Q: The target is an anti-anti-sigma factor from Streptomyces.

Target sequence: MSSSPRSPALLVHQYARNESWVVAAEGELDAETLAPLKQALEEAAAIREIVVFDASAVPFADSSTLNLLLQIHRRTTLRIAGAQPQLLRVLEITGADLALALFPNLTDACKAPAS

Starting minibinder: SKELKKYVYEQLKEGFLIAIEDEEKLSKISNKILFIIITYLLYYYIEIGGVKSEEDKEIAEYYRERAYERYGITEEELLEEAIKVVEELEEILQ

A: Every structure and binding outcome here is computed, and none is measured.

Q: In the binder's first variant, I46F replaces Ile46 on helix 3, which only grazes the target's Ile93. Is that predicted to be neutral for binding?

A: Yes, neutral. Phe46 rests more fully against Ile93, but the added contact brings no clear benefit. The starting sequence remains the working design.

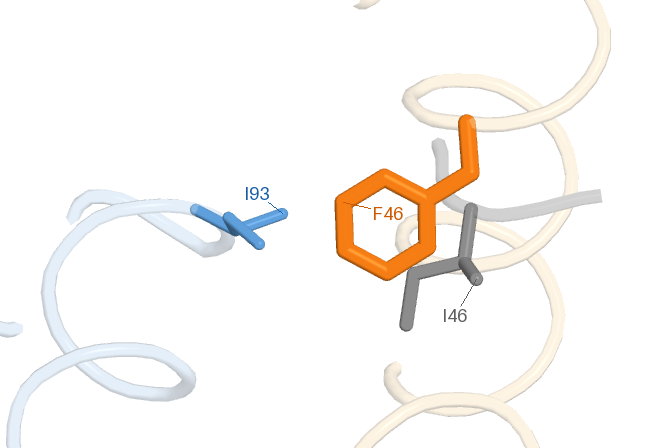
I46F beside target Ile93, with the old side chain gray, the new one orange and the target blue. The close-ups each come from a single predicted structure, whose polar contacts are dashed; the text follows the consensus of the predictions, so the two can differ.

Q: Binder Glu23 on helix 2 forms a salt bridge with target Arg75. Binder Tyr63 on helix 4 hydrogen-bonds to the target backbone at Ala61 and Ser63 and touches Asp62 and Val90. Is E23Y with Y63W expected to bind worse?

A: Yes, far worse. Tyr23 just brushes target Arg74, and Trp63 packs against target Asp62, Ser63 and Val90 without the hydrogen bonds. Lost polar contacts at either position could be responsible.

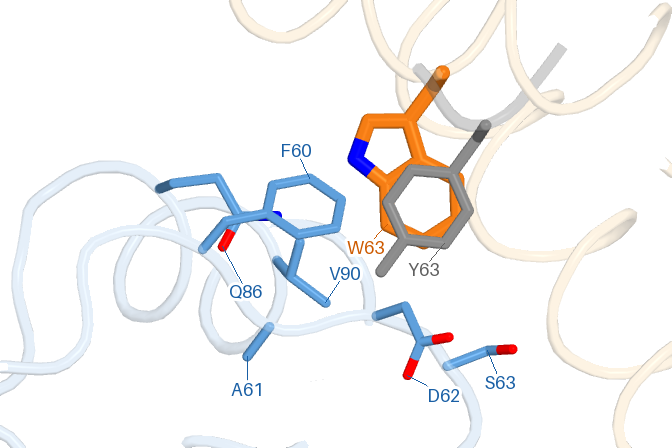
Y63W among target residues Phe60 to Ser63, Gln86 and Val90.

Q: Binder Leu17 on helix 1 lies against target Gly95. Up, down or flat: what does L17A do to predicted binding?

A: Flat. Ala17 makes no lasting contact with the target, which suggests that the leucine contributes little.

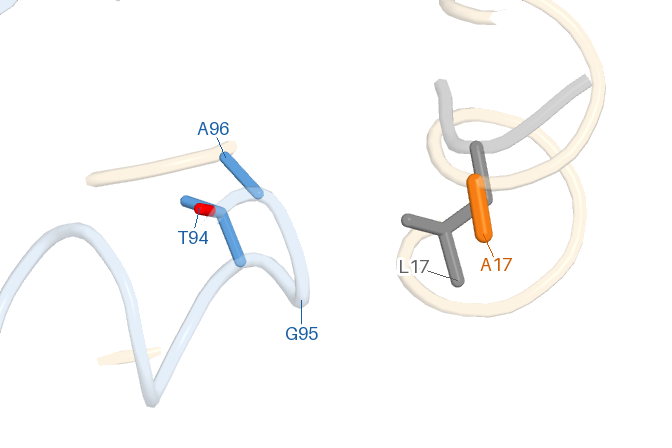
L17A near target Thr94, Gly95 and Ala96.

Q: Binder Phe35 on helix 3 rests on target Ser63, and binder Arg70 on helix 4 forms salt bridges with target Asp30 and Asp62. Claim: F35R with R70K improves predicted binding. Agree or disagree?

A: Disagree; it comes out far worse, with no reliable bound arrangement. Lysine may not span two carboxylates as arginine can, but the new charge at position 35 could also be the cause.

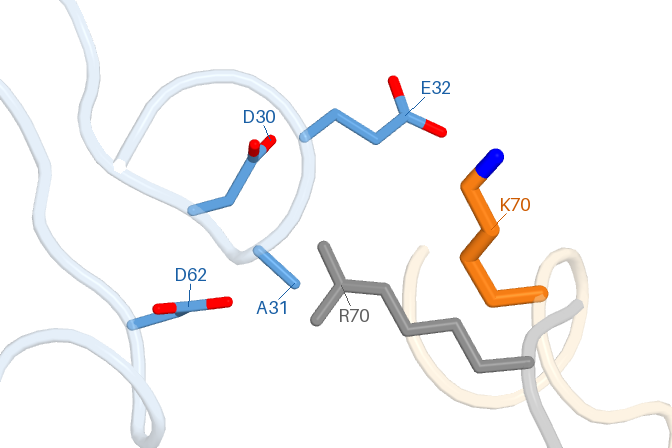
R70K, overlaid on the working design's pose, near target Asp30 and Asp62.

Q: Binder Gly15 on helix 1 has no persistent target contact, while binder Tyr62 on helix 4 touches target Phe60. Is G15L with Y62R neutral in the predictions?

A: Yes, neutral. Leu15 stays out of the interface, and Arg62 keeps the Phe60 contact while pairing with target Glu28. Binder Glu23 loses its bridge to target Arg75, perhaps offsetting that gain. Neither mutation is kept.

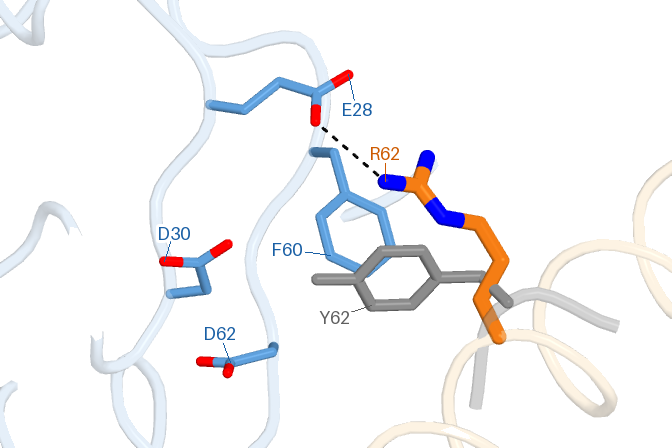
Y62R with target Glu28, Asp30, Phe60 and Asp62.

Q: Y63R alone replaces the binder tyrosine that bonds to the backbone of target Ala61 and Ser63. Is predicted binding going to be worse?

A: Yes, much worse, and the binder can no longer be placed with confidence. A flexible, charged arginine probably cannot replace a ring that both packs against target Val90 and positions a hydroxyl for hydrogen bonding.

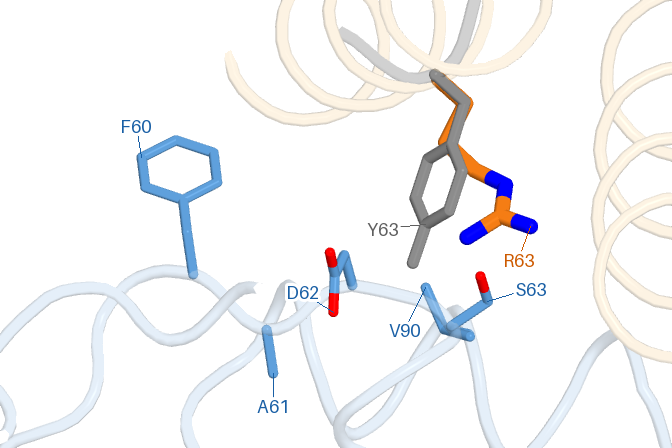
Y63R beside target residues Phe60 to Ser63 and Val90.

Q: On binder helix 1, Phe16 touches target Leu70 and Thr94, and Ile20 touches target Leu70 and Ala99. Up, down or flat for F16T with I20E?

A: Predicted binding goes sharply down, and no convincing complex forms. Two polar replacements likely leave this mostly nonpolar patch poorly covered, though their effects cannot be separated.

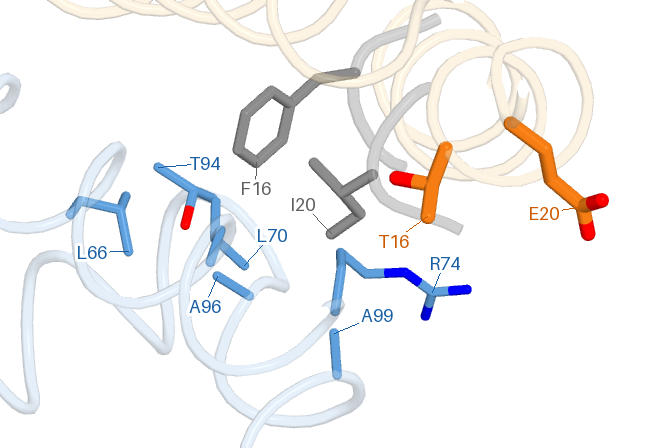
F16T and I20E, overlaid on the working design's pose, near target Leu70, Thr94 and Ala99.

Q: I20E now comes with F35Y, changing the binder's contacts with target Leu70 and Ala99 and with Ser63, respectively. Claim: this variant beats the working design. Agree?

A: Disagree; it is predicted to bind far worse. Tyr35 still rests on Ser63. Glu20 touches target Leu70 and Ala96 and makes a backbone hydrogen bond with Arg74. Binder Lys13 loses its bond to target Ile93, and binder Leu26 leaves target Gln71. A charge against nonpolar surface is a plausible cause, but I20E is not tested alone.

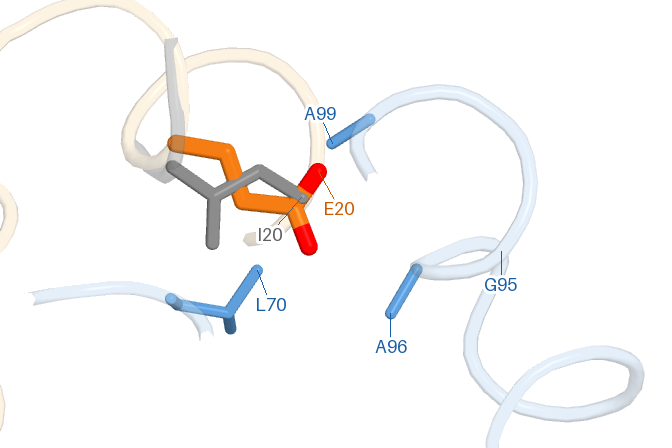
I20E facing target Leu70, Gly95, Ala96 and Ala99.

Q: I20W enlarges that same binder residue beside target Leu70, and L42F replaces a helix 3 leucine touching target Val90 and Ile93. Is the pair computed to be neutral?

A: No, strongly detrimental, with no dependable placement on the target. One or both rings may be too bulky for the available space.

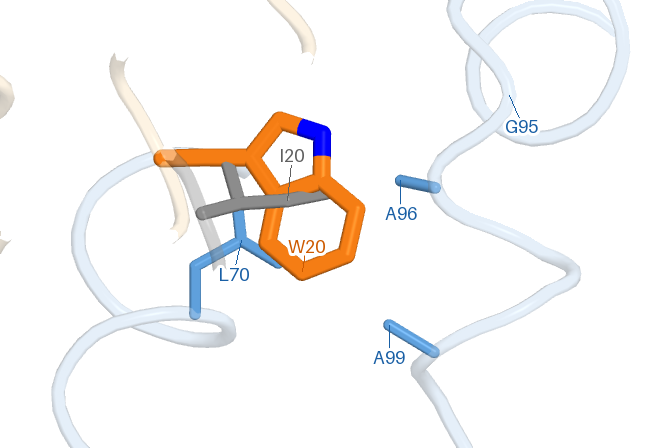
I20W beside target Leu70, Gly95, Ala96 and Ala99.

Q: Binder Asp56 on helix 4 lies against target Arg89 and forms a salt bridge with it. D56K comes with Y63L, which replaces the tyrosine bonded to target Ala61 and Ser63. Should we expect weaker binding?

A: Yes, far weaker, and the modelled complex is uncertain. Lysine could repel Arg89, but given Y63R, losing the tyrosine might be enough.

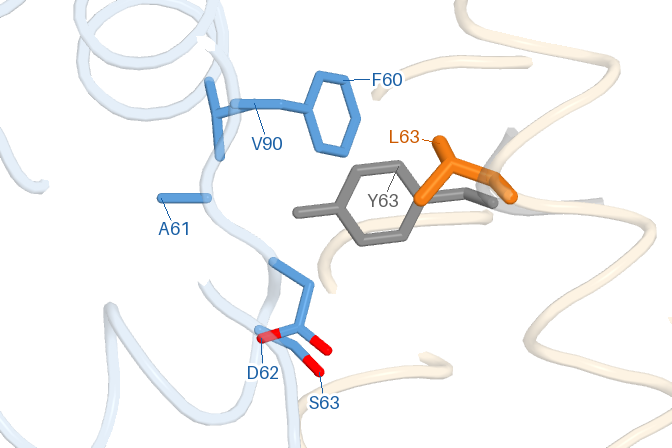
Y63L, overlaid on the working design's pose, near target Ala61, Asp62, Ser63 and Val90.

Q: D56Y also replaces that partner of target Arg89. It comes with K25A on helix 2, where binder Lys25 has no regular target contact. Does predicted binding go up, go down or stay flat?

A: Up, by a lot, and this becomes the working design. Tyr56 packs against Arg89 and hydrogen-bonds to target Glu92, while binder Glu55 takes over the salt bridge. Binder Tyr45 lets go of Arg89, and binder Glu23 of target Arg75. The ring may add packing while its neighbour satisfies the charge. Ala25 stays off the target, but its contribution cannot be excluded.

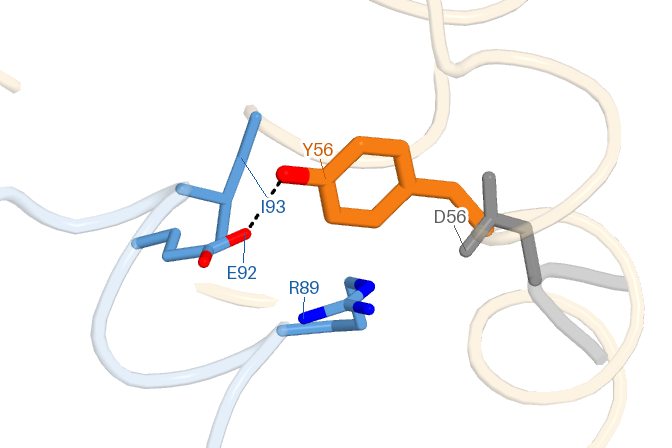
D56Y with target Arg89, Glu92 and Ile93.

Q: Binder Phe16 meets target Leu70 and Thr94, and binder Ile59 on helix 4 meets target Gln86 and Arg89. Claim: F16W with I59H improves on the new working design. Agree or disagree?

A: Disagree; computed binding is far worse. Trp16 keeps both contacts and bonds to the Thr94 backbone, while His59 loses Gln86. Binder Glu23 gains contact with target Arg74, but binder Lys13, Phe35 and Leu41 all lose contacts. The larger ring may shift the interface, though either mutation could be at fault.

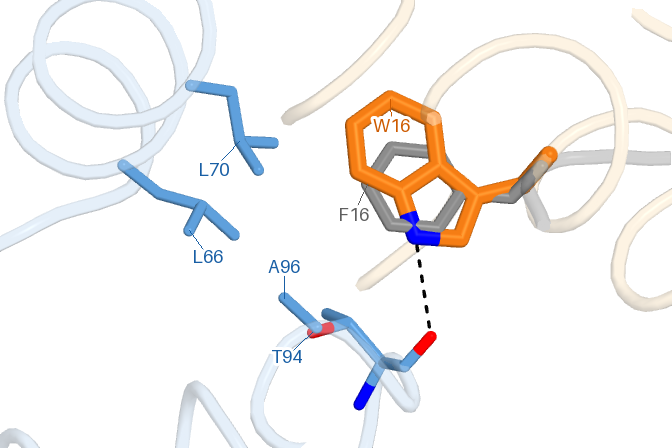
F16W among target Leu66, Leu70, Thr94 and Ala96.

Q: Binder Leu34 on helix 3 sits against target Ser63, Leu66 and Asn67. Is L34F predicted to be a neutral change?

A: No, it's detrimental. Phe34 reaches target Leu70 in place of Ser63. Binder Phe16 loses Leu70, binder Phe35 loses Ser63, and binder Ile29 loses its backbone bond to Asn67. Despite some new contacts elsewhere, the ring seems to displace its neighbours.

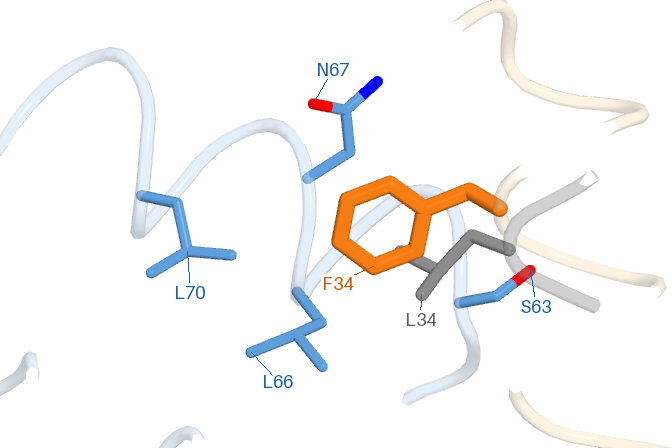
L34F against target Ser63, Leu66, Asn67 and Leu70.

Q: F35N replaces the binder ring resting on target Ser63. Is this variant expected to bind worse?

A: No, better, and F35N joins the working design. Asn35 only skims Ser63, while binder Ile20 gains target Ala96 and binder Tyr62 gains target Ala61 and Asp62. A small polar residue may suit this polar spot and let the surrounding helices settle.

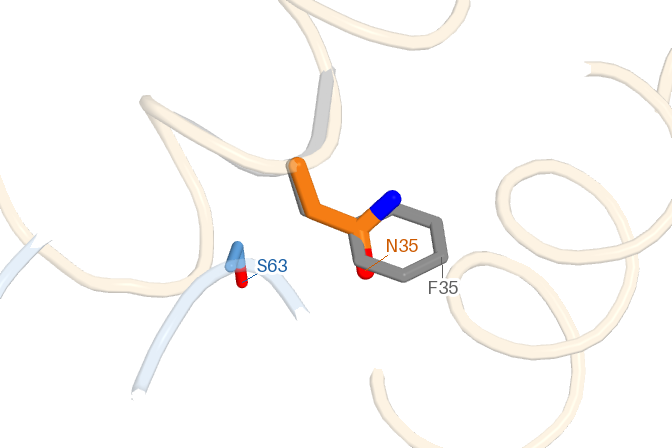
F35N beside target Ser63.

Q: L17F changes the helix 1 leucine lying on target Gly95. Is the prediction up, down or flat?

A: Flat, so Leu17 stays. Phe17 reaches target Leu98, while binder Phe16 loses target Leu70 and binder Ile38 loses target Ser63. With alanine also neutral, this position looks tolerant.

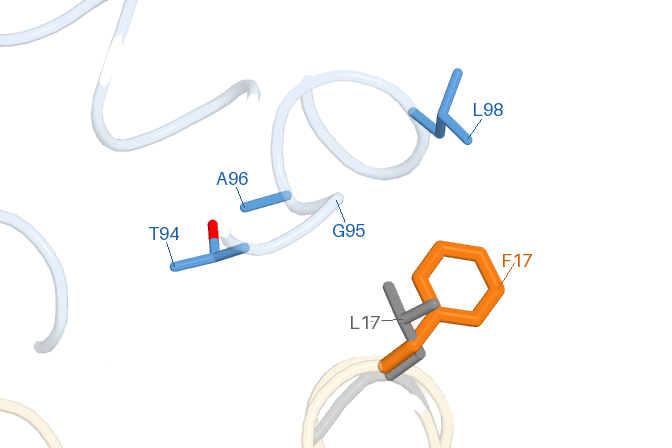
L17F near target Thr94, Gly95, Ala96 and Leu98.

Q: Binder Phe16 touches target Leu70 and Thr94, and binder Tyr56 now lies against target Arg89 and Ile93. Claim: F16Y with Y56E makes a better binder. Agree?

A: Disagree; it is modelled as far worse. Tyr16 keeps only Thr94. Glu56 forms a salt bridge with Arg89 but leaves Ile93, as does binder Leu41, and binder Lys52 loses its bridge to target Glu92. Lost packing at either mutated site may outweigh the new charge pair.

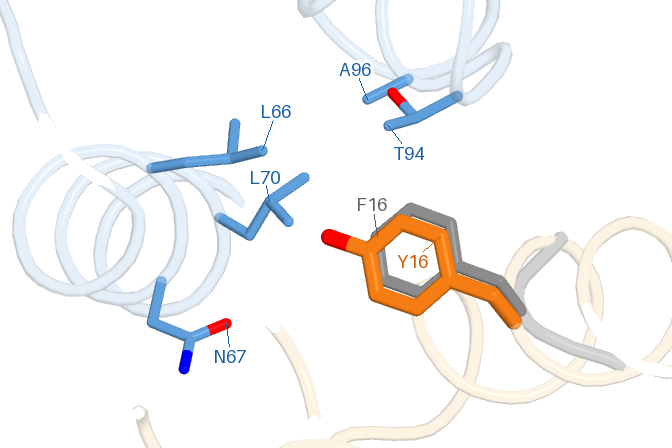
F16Y among target Leu66, Asn67, Leu70, Thr94 and Ala96.

Q: Binder Tyr7 on helix 1 has no stable target contact, and binder Tyr62 now touches target Phe60, Ala61 and Asp62. Is Y7F with Y62R neutral for predicted binding?

A: Yes, neutral, and neither is kept. Phe7 remains outside the interface. Arg62 retains Phe60 and exchanges the other contacts for a salt bridge to target Glu28, apparently an even trade.

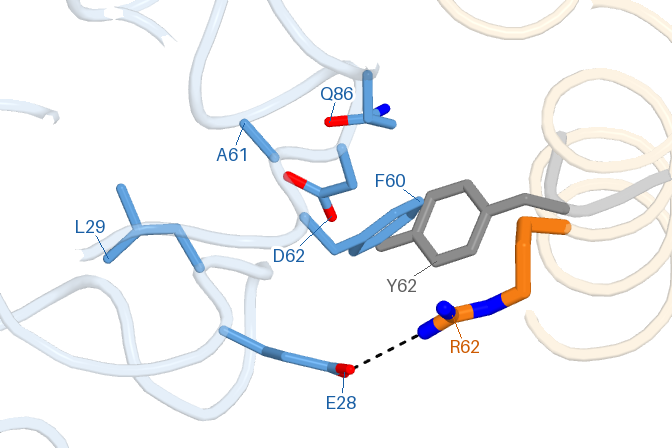
Y62R near target Glu28, Phe60, Ala61 and Asp62.

Q: F16H alone changes the binder ring against target Leu70 and Thr94. Is it predicted to bind worse?

A: Yes, far worse, with no trustworthy bound structure. Histidine is smaller and more polar, so it probably covers this patch poorly.

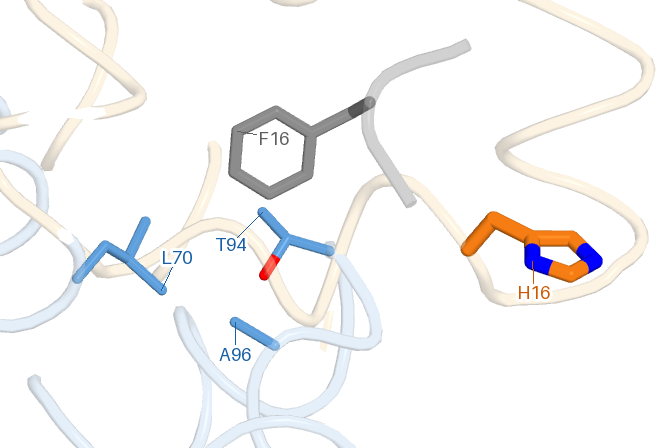
F16H, overlaid on the working design's pose, near target Leu70, Thr94 and Ala96.

Q: Which design ranks best overall?

A: The one carrying K25A, F35N and D56Y. It is predicted to bind far better than the start, with a confidently modelled interface.

Its sequence: SKELKKYVYEQLKEGFLIAIEDEEALSKISNKILNIIITYLLYYYIEIGGVKSEEYKEIAEYYRERAYERYGITEEELLEEAIKVVEELEEILQ

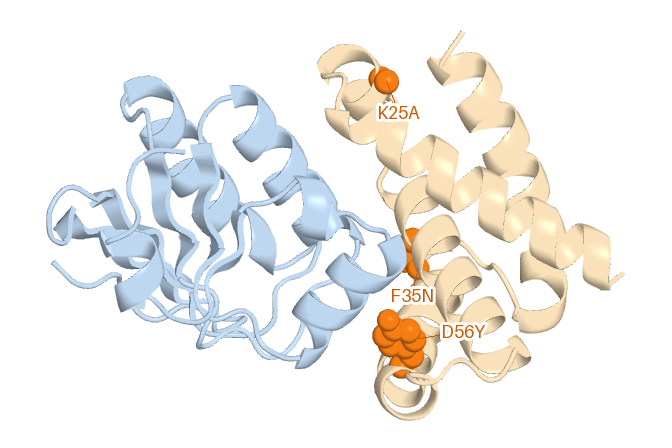
The final complex, with the target pale blue, the binder pale orange and the side chains changed from the start as orange spheres.

Q: What does this target want from a binder?

A: The predictions favor binder Phe16 against target Leu70 and Thr94, and binder Tyr63 bonding to the target backbone at Ala61 while packing on Val90. A single mutation at either can be very costly. They also favor leucine over phenylalanine at binder position 34, and asparagine over phenylalanine at 35.

Paired mutations give less certain support for binder Tyr56 against target Arg89 and Ile93, with binder Glu55 supplying the countercharge. The same holds for binder Arg70 at target Asp30 and Asp62, and for aliphatic side chains at binder positions 20, 42 and 59. Binder positions 17, 46 and 62 tolerate the replacements tried.

Overall, the predictions favor avoiding charge, added polarity or extra bulk around target Leu70, and keeping the binder's hydrogen bond to the target loop at Ala61.